# Editing an antibody Fv against a PadR family regulator

The target is a bacterial DNA-binding transcriptional regulator of the PadR family.

Target sequence: MRINEFFSSFIKIHILHHCEKEEIYGVWMMEELKEHGYKISPGSLYPMLKNLEEKGLIRSRVEQIGKVKRKFYRITSKGKKELFAAKAKLKELIGEILSK

Starting Fv, numbered sequentially along each chain: VH: EVQLVESGGGLVQPGGSLRLSCAASGFTLSMYPMNWVRQAPGKGLEWVGEILREYKIDTTHYAESVKGRFTISRDDSKNSLYLQMNSLKTEDTAVYYCARISGTRDFYDDRSENYKPWGQGTTVTVSS VL: DIVMTQTPLSLSVTPGQPASISCKSSQSLVMDNGITLLNWVLQKPGQSPQRLIYEVSKRASGVPDRFSGSGSGTDFTLKISRVEAEDVGVYYCMQLADRPTFGQGTKLEIK

Here is the predicted structure of the unmutated complex.
Amino acid sequence: MRINEFFSSFIKIHILHHCEKEEIYGVWMMEELKEHGYKISPGSLYPMLKNLEEKGLIRSRVEQIGKVKRKFYRITSKGKKELFAAKAKLKELIGEILSK
Amino acid sequence: EVQLVESGGGLVQPGGSLRLSCAASGFTLSMYPMNWVRQAPGKGLEWVGEILREYKIDTTHYAESVKGRFTISRDDSKNSLYLQMNSLKTEDTAVYYCARISGTRDFYDDRSENYKPWGQGTTVTVSS
Amino acid sequence: DIVMTQTPLSLSVTPGQPASISCKSSQSLVMDNGITLLNWVLQKPGQSPQRLIYEVSKRASGVPDRFSGSGSGTDFTLKISRVEAEDVGVYYCMQLADRPTFGQGTKLEIK
């Protein structure tokens, strides 16, 4: 499934959801989204992560041991509030669109 | 809260084998590099080895003193780390710790909660 | 492997007095992104190790401000401005620039 403007919001909700449970890193998120049927590239995913961090919805840290670097992301308090609001809107939308 | 609990230590003869377990709670163990560290009686800390997952592939590294004899593995369904120790020597006598070691700020520190990234240790004694 | 050398290996301090522990690495601990991967770890009697300092000078959560770390490249120092009875134990420097290695440890005692 190619990423377009319509699906980018679903992907952002996916990202916030996983960042709420624990910290995650980019390669892991790409493979997780692939398992859900999205075809996402590093050129699409990393700008989304950067944008979410700039908005204060997630924050990152760099873990480095030797030459291995990994940027971890975790949801912020602001991000939890946004995710909660987004889930509420999704539930309302699903109930309206997918019920008869 | 982050916790690690080691088990499986005991008395074993030289040349024997023993398998240590480390149960993790409060985090997904496979997201992080995990380490075994040991401390011989009256001695300092010595790194034994590490396991790191890149997606579905684990990479392990070992101290030269244990390479070829020890194997680190992980069971994701039990959120557990293991140390298989073979061809044990008296020099392997130590308290063994599993540890989540970080060189940077840990996001769990932001929760103002105490987290315990080192287990309490399990004792391995190798003697006749 | 990166060799970590601590001095002194034993230190006896009158309560309220300062203490200083030196750690030297066999090669630079500065990474490509400019961070320096040097930790200080304390093992109190009968307890598991606990992290005191990371990235040379940053205190872990709950660590009193009487503990301070400094240094650069290959030379590092842990200072305790006023030693208290609860500070007894063995202090280790540890590097994460490569496969983790520890200094020999410095045993701190109260006299």
């Amino acid at each position: 499934m190619r990423i377009n403007e319509f699906f980018s919001s679903f992907i952002k909700i996916h990202i916030l959801h996983h960042c709420e449970k624990e910290e995650i890193y980019g390669v892991w998120m790409m493979e997780e989204l692939k398992e859900h049927g999205y075809k996402i590239s590093p050129g699409s995913l990393y700008p989304m992560l950067k944008n979410l961090e700039e908005k204060g919805l997630i924050r990152s840290r760099v873990e480095q041991i030797g030459k291995v670097k990994r940027k971890f992301y975790r949801i912020t308090s602001k991000g939890k509030k946004e995710l909660f609001a987004a889930k509420a809107k999704l539930k309302e939308l699903i109930g309206e669109i997918l019920s008869k | 809260e982050v916790q690690l609990v080691e088990s499986g230590g005991g008395l074993v003869q030289p040349g024997g084998s023993l398998r240590l377990s480390c149960a993790a709670s409060g985090f997904t163990l496979s997201m992080y590099p995990m380490n075994w560290v040991r401390q011989a009686p009256g001695k300092g800390l010595e790194w034994v080895g590490e396991i790191l997952r890149e997606y579905k592939i684990d990479t392990t590294h070992y101290a030269e003193s244990v390479k070829g004899r020890f194997t680190i593995s992980r069971d994701d369904s039990k959120n557990s780390l293991y140390l298989q120790m073979n061809s044990l020597k008296t020099e392997d006598t130590a308290v063994y710790y599993c540890a989540r070691i970080s060189g940077t700020r840990d996001f769990y520190d932001d929760r103002s909660e105490n987290y315990k990234p080192w287990g309490q240790g399990t004792t391995v004694t190798v003697s006749s | 492997d990166i060799v970590m050398t601590q001095t002194p290996l034993s230190l006896s301090v009158t309560p309220g007095q300062p203490a200083s522990i030196s750690c030297k690495s066999s090669q630079s601990l500065v990474m490509d992104n400019g961070i320096t991967l040097l930790n200080w770890v304390l093992q109190k009697p009968g307890q598991s190790p606990q992290r005191l300092i990371y990235e040379v000078s940053k205190r872990a959560s709950g660590v009193p401000d009487r503990f301070s770390g400094s240094g650069s490249g290959t030379d590092f120092t842990l200072k305790i401005s006023r030693v208290e009875a609860e500070d007894v134990g063995v202090y280790y420097c540890m590097q994460l620039a490569d496969r983790p290695t520890f200094g020999q440890g410095t045993k701190l005692e109260i006299k």

All structures and binding outcomes here are computed predictions, not measurements.

## 1. Heavy-chain Y32E/light-chain N33G

Heavy-chain Y32 hydrogen-bonds to target E23 and rests against target F72, while light-chain N33 hydrogen-bonds to target Q64. This variant is a weaker predicted binder than the parent sequence, meaning the best design so far, and is dropped. It has no reliable modelled placement. Lost hydrogen bonds or repulsion from E23 could be responsible, but the edits cannot be judged separately.

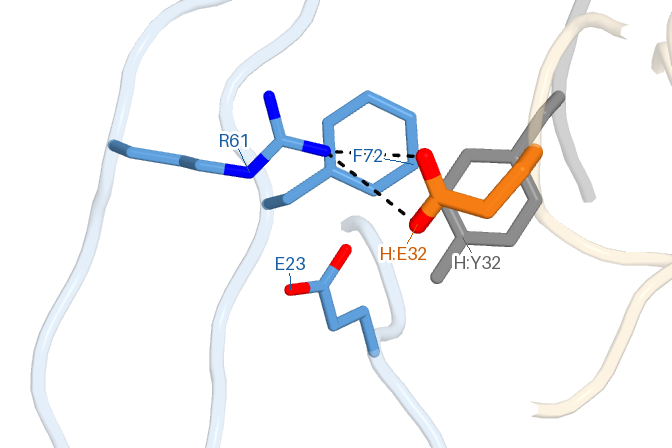
Heavy-chain Y32E near target E23, R61 and F72, with the old side chain gray, the new one orange and target residues blue. Throughout, dashed lines are the polar contacts of just the one model drawn; the discussion ignores those that don't recur across predictions.

## 2. Heavy-chain D106E

Heavy-chain D106 sits near another negative charge, target E23. Should the binder carry D106E, its predicted affinity holds roughly steady, and the parent sequence stays. The longer glutamate forms a salt bridge with target R61 but lies near both E23 and E63, so attraction and repulsion may cancel.

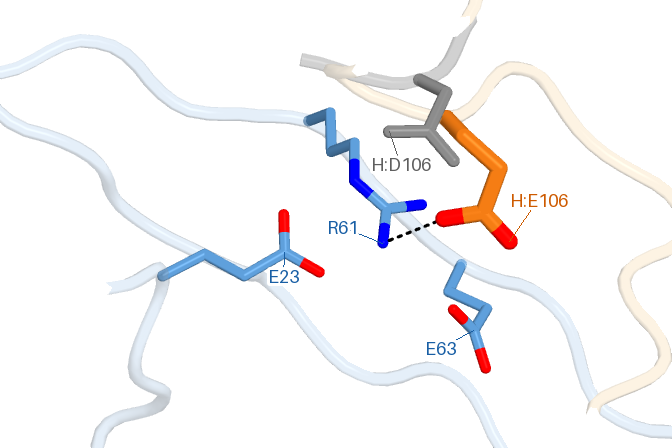
Heavy-chain D106E with target E23, R61 and E63.

## 3. Light-chain A97N

Light-chain A97 only grazes target G66. In predicted binding, A97N is neither a clear gain nor a loss, and is not kept. Asparagine stays just as peripheral. Elsewhere, heavy-chain T104 trades a hydrogen bond for packing, while heavy-chain L52 and light-chain L96 lose contacts, apparently with little net effect.

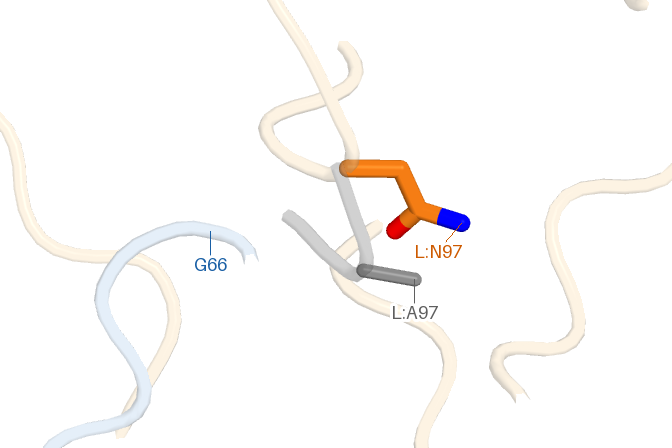
Light-chain A97N beside target G66.

## 4. Heavy-chain R53K

Heavy-chain R53 hydrogen-bonds through its backbone to target R70. The lysine variant is predicted to bind about as well as the parent sequence, which is retained. The bond survives, plausibly because it needs no particular side-chain atoms.

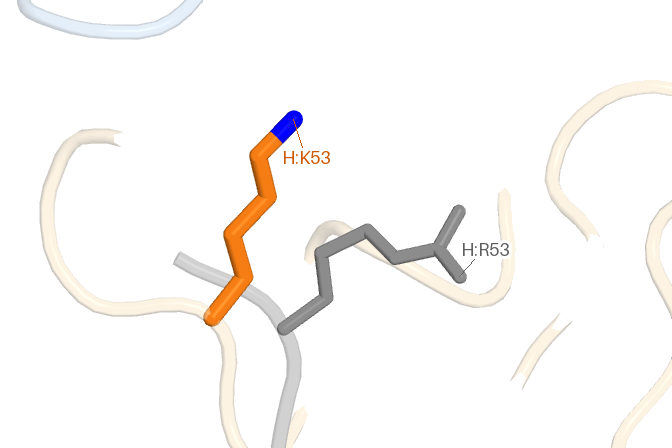
A close-up of heavy-chain R53K.

## 5. Heavy-chain M31F

Heavy-chain M31, in CDR-H1, lies against target Y25 and W28. With M31F, predicted affinity rises, and this becomes the parent sequence. Phenylalanine keeps both contacts, reaches target E22, I24 and F72, and makes a backbone hydrogen bond to R70. Light-chain N33 also picks up target K69. A broad, rigid ring probably fills this aromatic patch better than flexible methionine.

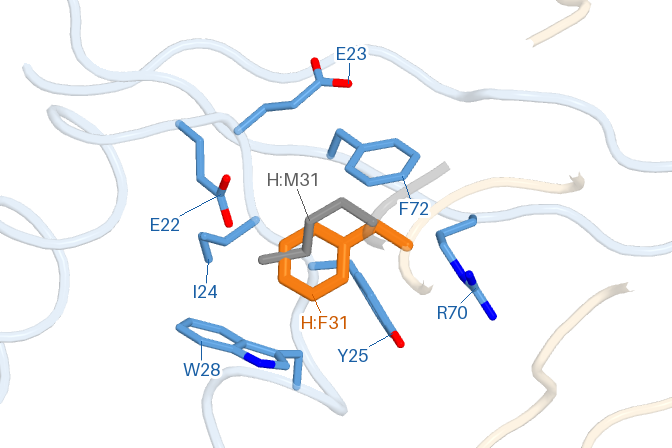
Heavy-chain M31F among target I24, Y25, W28 and F72.

## 6. Heavy-chain P33F

Heavy-chain P33, in the same loop, touches only target I65. For modelled binding, P33F is an improvement and is carried forward. The ring spreads across target E63, Q64, I65 and V68, likely burying nonpolar surface that compact proline cannot reach.

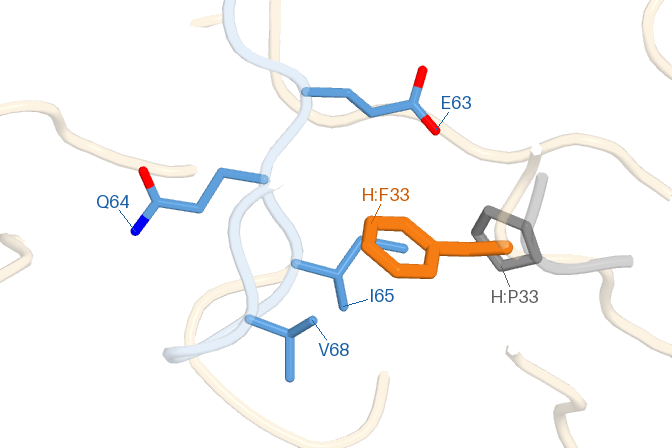
Heavy-chain P33F with target E63, Q64, I65 and V68.

## 7. Light-chain N33L

Light-chain N33, in CDR-L1, hydrogen-bonds to target Q64. The leucine variant is a far weaker predicted binder, with no dependable placement, and is discarded. Leucine is similar in size but its side chain cannot hydrogen-bond, suggesting that the amide matters.

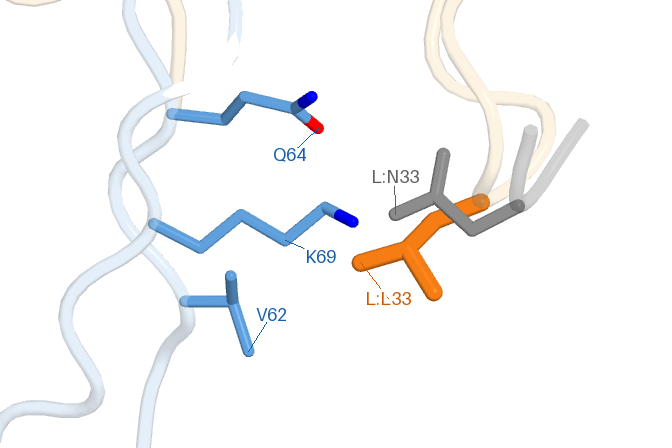
Light-chain N33L near target V62, Q64 and K69.

## 8. Heavy-chain F33I

Heavy-chain F33 covers target E63, Q64, I65 and V68. Should isoleucine replace it, affinity is expected to fall, so F33 stays. Isoleucine reaches only I65 and V68. A new backbone hydrogen bond between heavy-chain G103 and target Q64 apparently cannot make up for the missing ring.

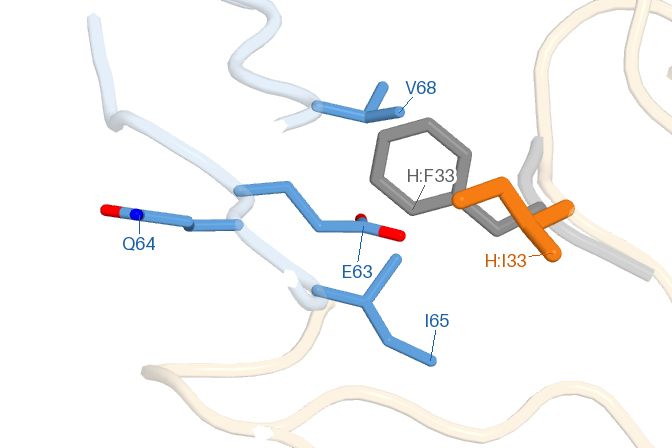
Heavy-chain F33I with target E63, Q64, I65 and V68.

## 9. Heavy-chain D106Y

Heavy-chain D106, in CDR-H3, now lies near target E23 and E63. In predicted binding, D106Y is a large step backward and is dropped. The complex cannot be modelled confidently. Tyrosine removes the like charge, but may be too bulky or forfeit attraction to target R61.

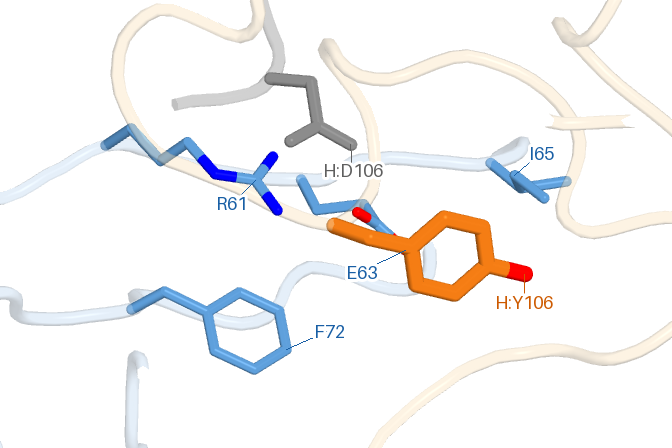
Heavy-chain D106Y laid onto the parent's pose, near target R61, E63, I65 and F72.

## 10. Heavy-chain K56R

Heavy-chain K56, in CDR-H2, leans on target E31 and forms a salt bridge with it. K56R is computed to be a much weaker binder, so lysine stays. Arginine finds no lasting contact, and the Fv shifts on the target. Charge alone seems insufficient, perhaps because arginine's broader tip fits differently.

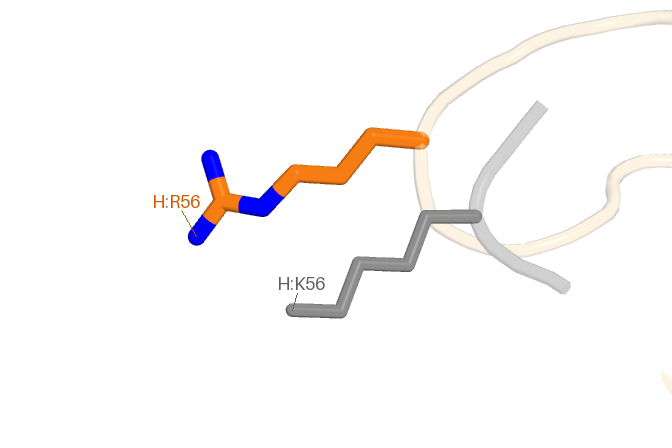
Heavy-chain K56R, with the parent laid onto the variant's pose.

## 11. Heavy-chain F31M

Heavy-chain F31 contacts target E22, I24, Y25, W28 and F72. If methionine returns, predicted affinity falls, so F31 remains. Methionine keeps the backbone bond to target R70 but loses E22 and F72, pointing to wider packing as the ring's advantage.

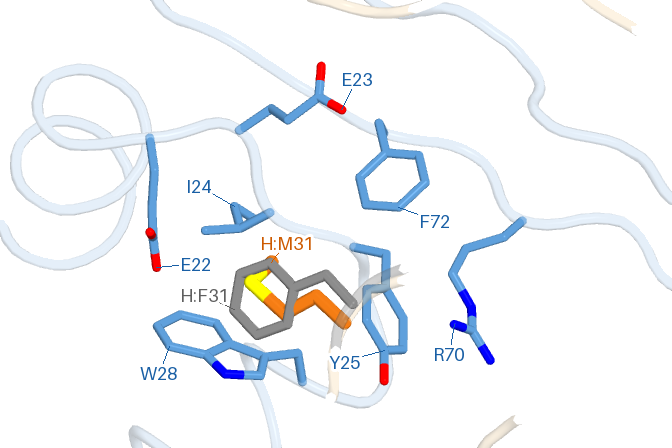
Heavy-chain F31M among target E22, Y25, W28 and F72.

## 12. Heavy-chain F33I/S102R

Heavy-chain F33 spans target E63, Q64, I65 and V68, and heavy-chain S102 also touches E63. For predicted binding, the pair is a major setback and is not kept. No trustworthy placement emerges. Since F33I alone costs less, arginine probably adds harm in this combination, perhaps by crowding despite its complementary charge.

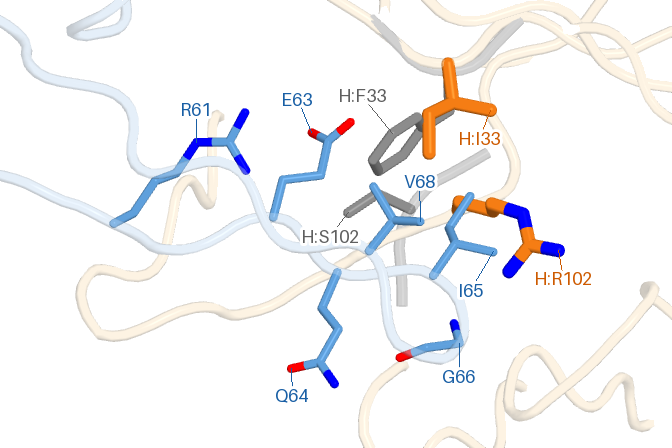
Heavy-chain F33I/S102R laid onto the parent's pose, near target R61, E63, I65 and V68.

## 13. Heavy-chain R111Y

Heavy-chain R111, in CDR-H3, has no persistent target contact. The tyrosine variant is a far weaker predicted binder, cannot be placed reliably, and is dropped. Contacts do not explain this, though arginine might support the loop's shape.

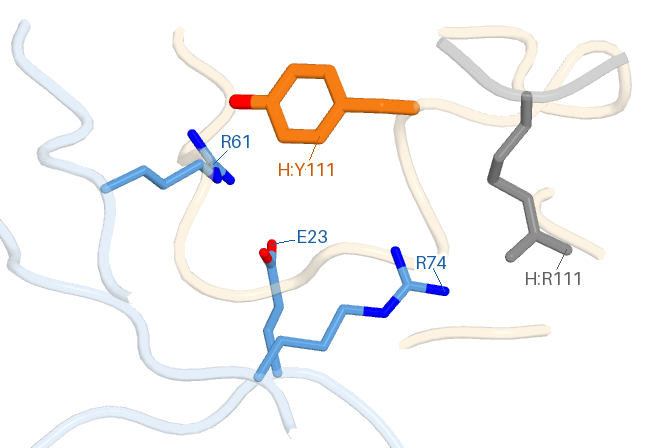
Heavy-chain R111Y laid onto the parent's pose, with target E23, R61 and R74.

## 14. Heavy-chain Y32F/R53K

Heavy-chain Y32 hydrogen-bonds to target E23 and touches F72, while heavy-chain R53 bonds through its backbone to target R70. With both edits, expected affinity falls, and the parent sequence stands. Ring packing and the backbone bond persist, but the E23 hydrogen bond disappears. Heavy-chain F31 and K56 also lose target E22 and E31, respectively. R53K was neutral on an earlier parent, making the missing hydroxyl the likelier cause.

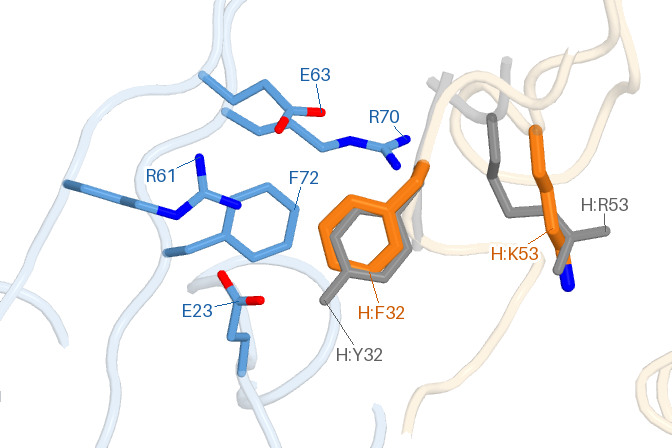
Heavy-chain Y32F/R53K with target E23, R70 and F72.

## 15. Heavy-chain R53W

Heavy-chain R53, in CDR-H2, still makes just its backbone bond to target R70. In modelled binding, R53W is a step backward and is set aside. Tryptophan keeps the bond and gains contact with target Y25, but heavy-chain K56 no longer packs against target E31. The bulky ring may disturb the loop.

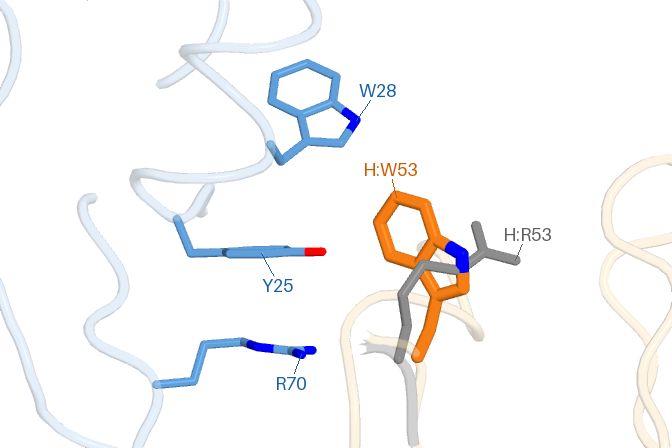
Heavy-chain R53W near target Y25, W28 and R70.

## 16. Heavy-chain D106E/Y108E

Heavy-chain D106 sits near target E23 and E63, and heavy-chain Y108 only brushes target R74. This variant is a stronger predicted binder and becomes the parent sequence. E106 forms a salt bridge with target R61, despite its acidic neighbours, and E108 forms another with R74. The earlier neutral D106E result hints that E108 matters, but Y108E is never tried alone, so the gain belongs to the pair.

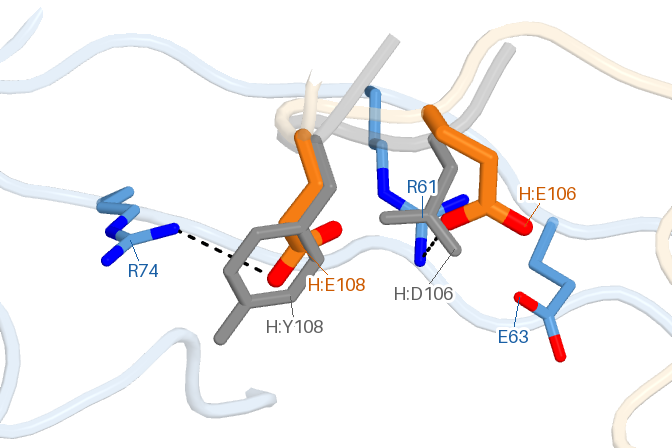
Heavy-chain D106E/Y108E with target R61, E63 and R74.

## The best design and what the target wants

The best design carries heavy-chain M31F/P33F/D106E/Y108E. It is predicted to bind far better than the start, with moderate confidence in the modelled interface.

Final Fv: VH: EVQLVESGGGLVQPGGSLRLSCAASGFTLSFYFMNWVRQAPGKGLEWVGEILREYKIDTTHYAESVKGRFTISRDDSKNSLYLQMNSLKTEDTAVYYCARISGTREFEDDRSENYKPWGQGTTVTVSS VL: DIVMTQTPLSLSVTPGQPASISCKSSQSLVMDNGITLLNWVLQKPGQSPQRLIYEVSKRASGVPDRFSGSGSGTDFTLKISRVEAEDVGVYYCMQLADRPTFGQGTKLEIK

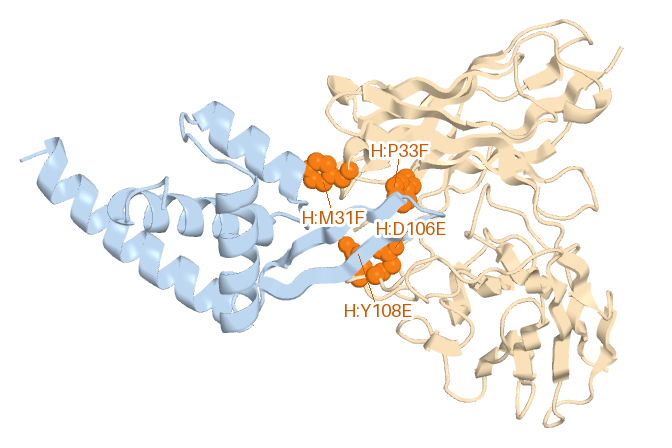
The final complex, with the target pale blue, the binder pale orange and side chains that differ from the start as orange spheres.

The predictions favor an aromatic CDR-H1: heavy-chain F31 against target Y25, W28 and F72, heavy-chain Y32 offering its hydroxyl to target E23, and heavy-chain F33 over target I65 and V68. In CDR-H3, they favor paired glutamates at 106 and 108 facing target R61 and R74, on either side of the extensively packed F107. On the light chain, they favor a polar N33 beside target Q64.

They disfavor trading the rings at heavy-chain 31 and 33 for smaller side chains, placing leucine at light-chain 33, and adding bulk at heavy-chain 53, 106 and probably 102. They also favor leaving heavy-chain K56 and R111 alone, although neither holds a steady target contact in the final model.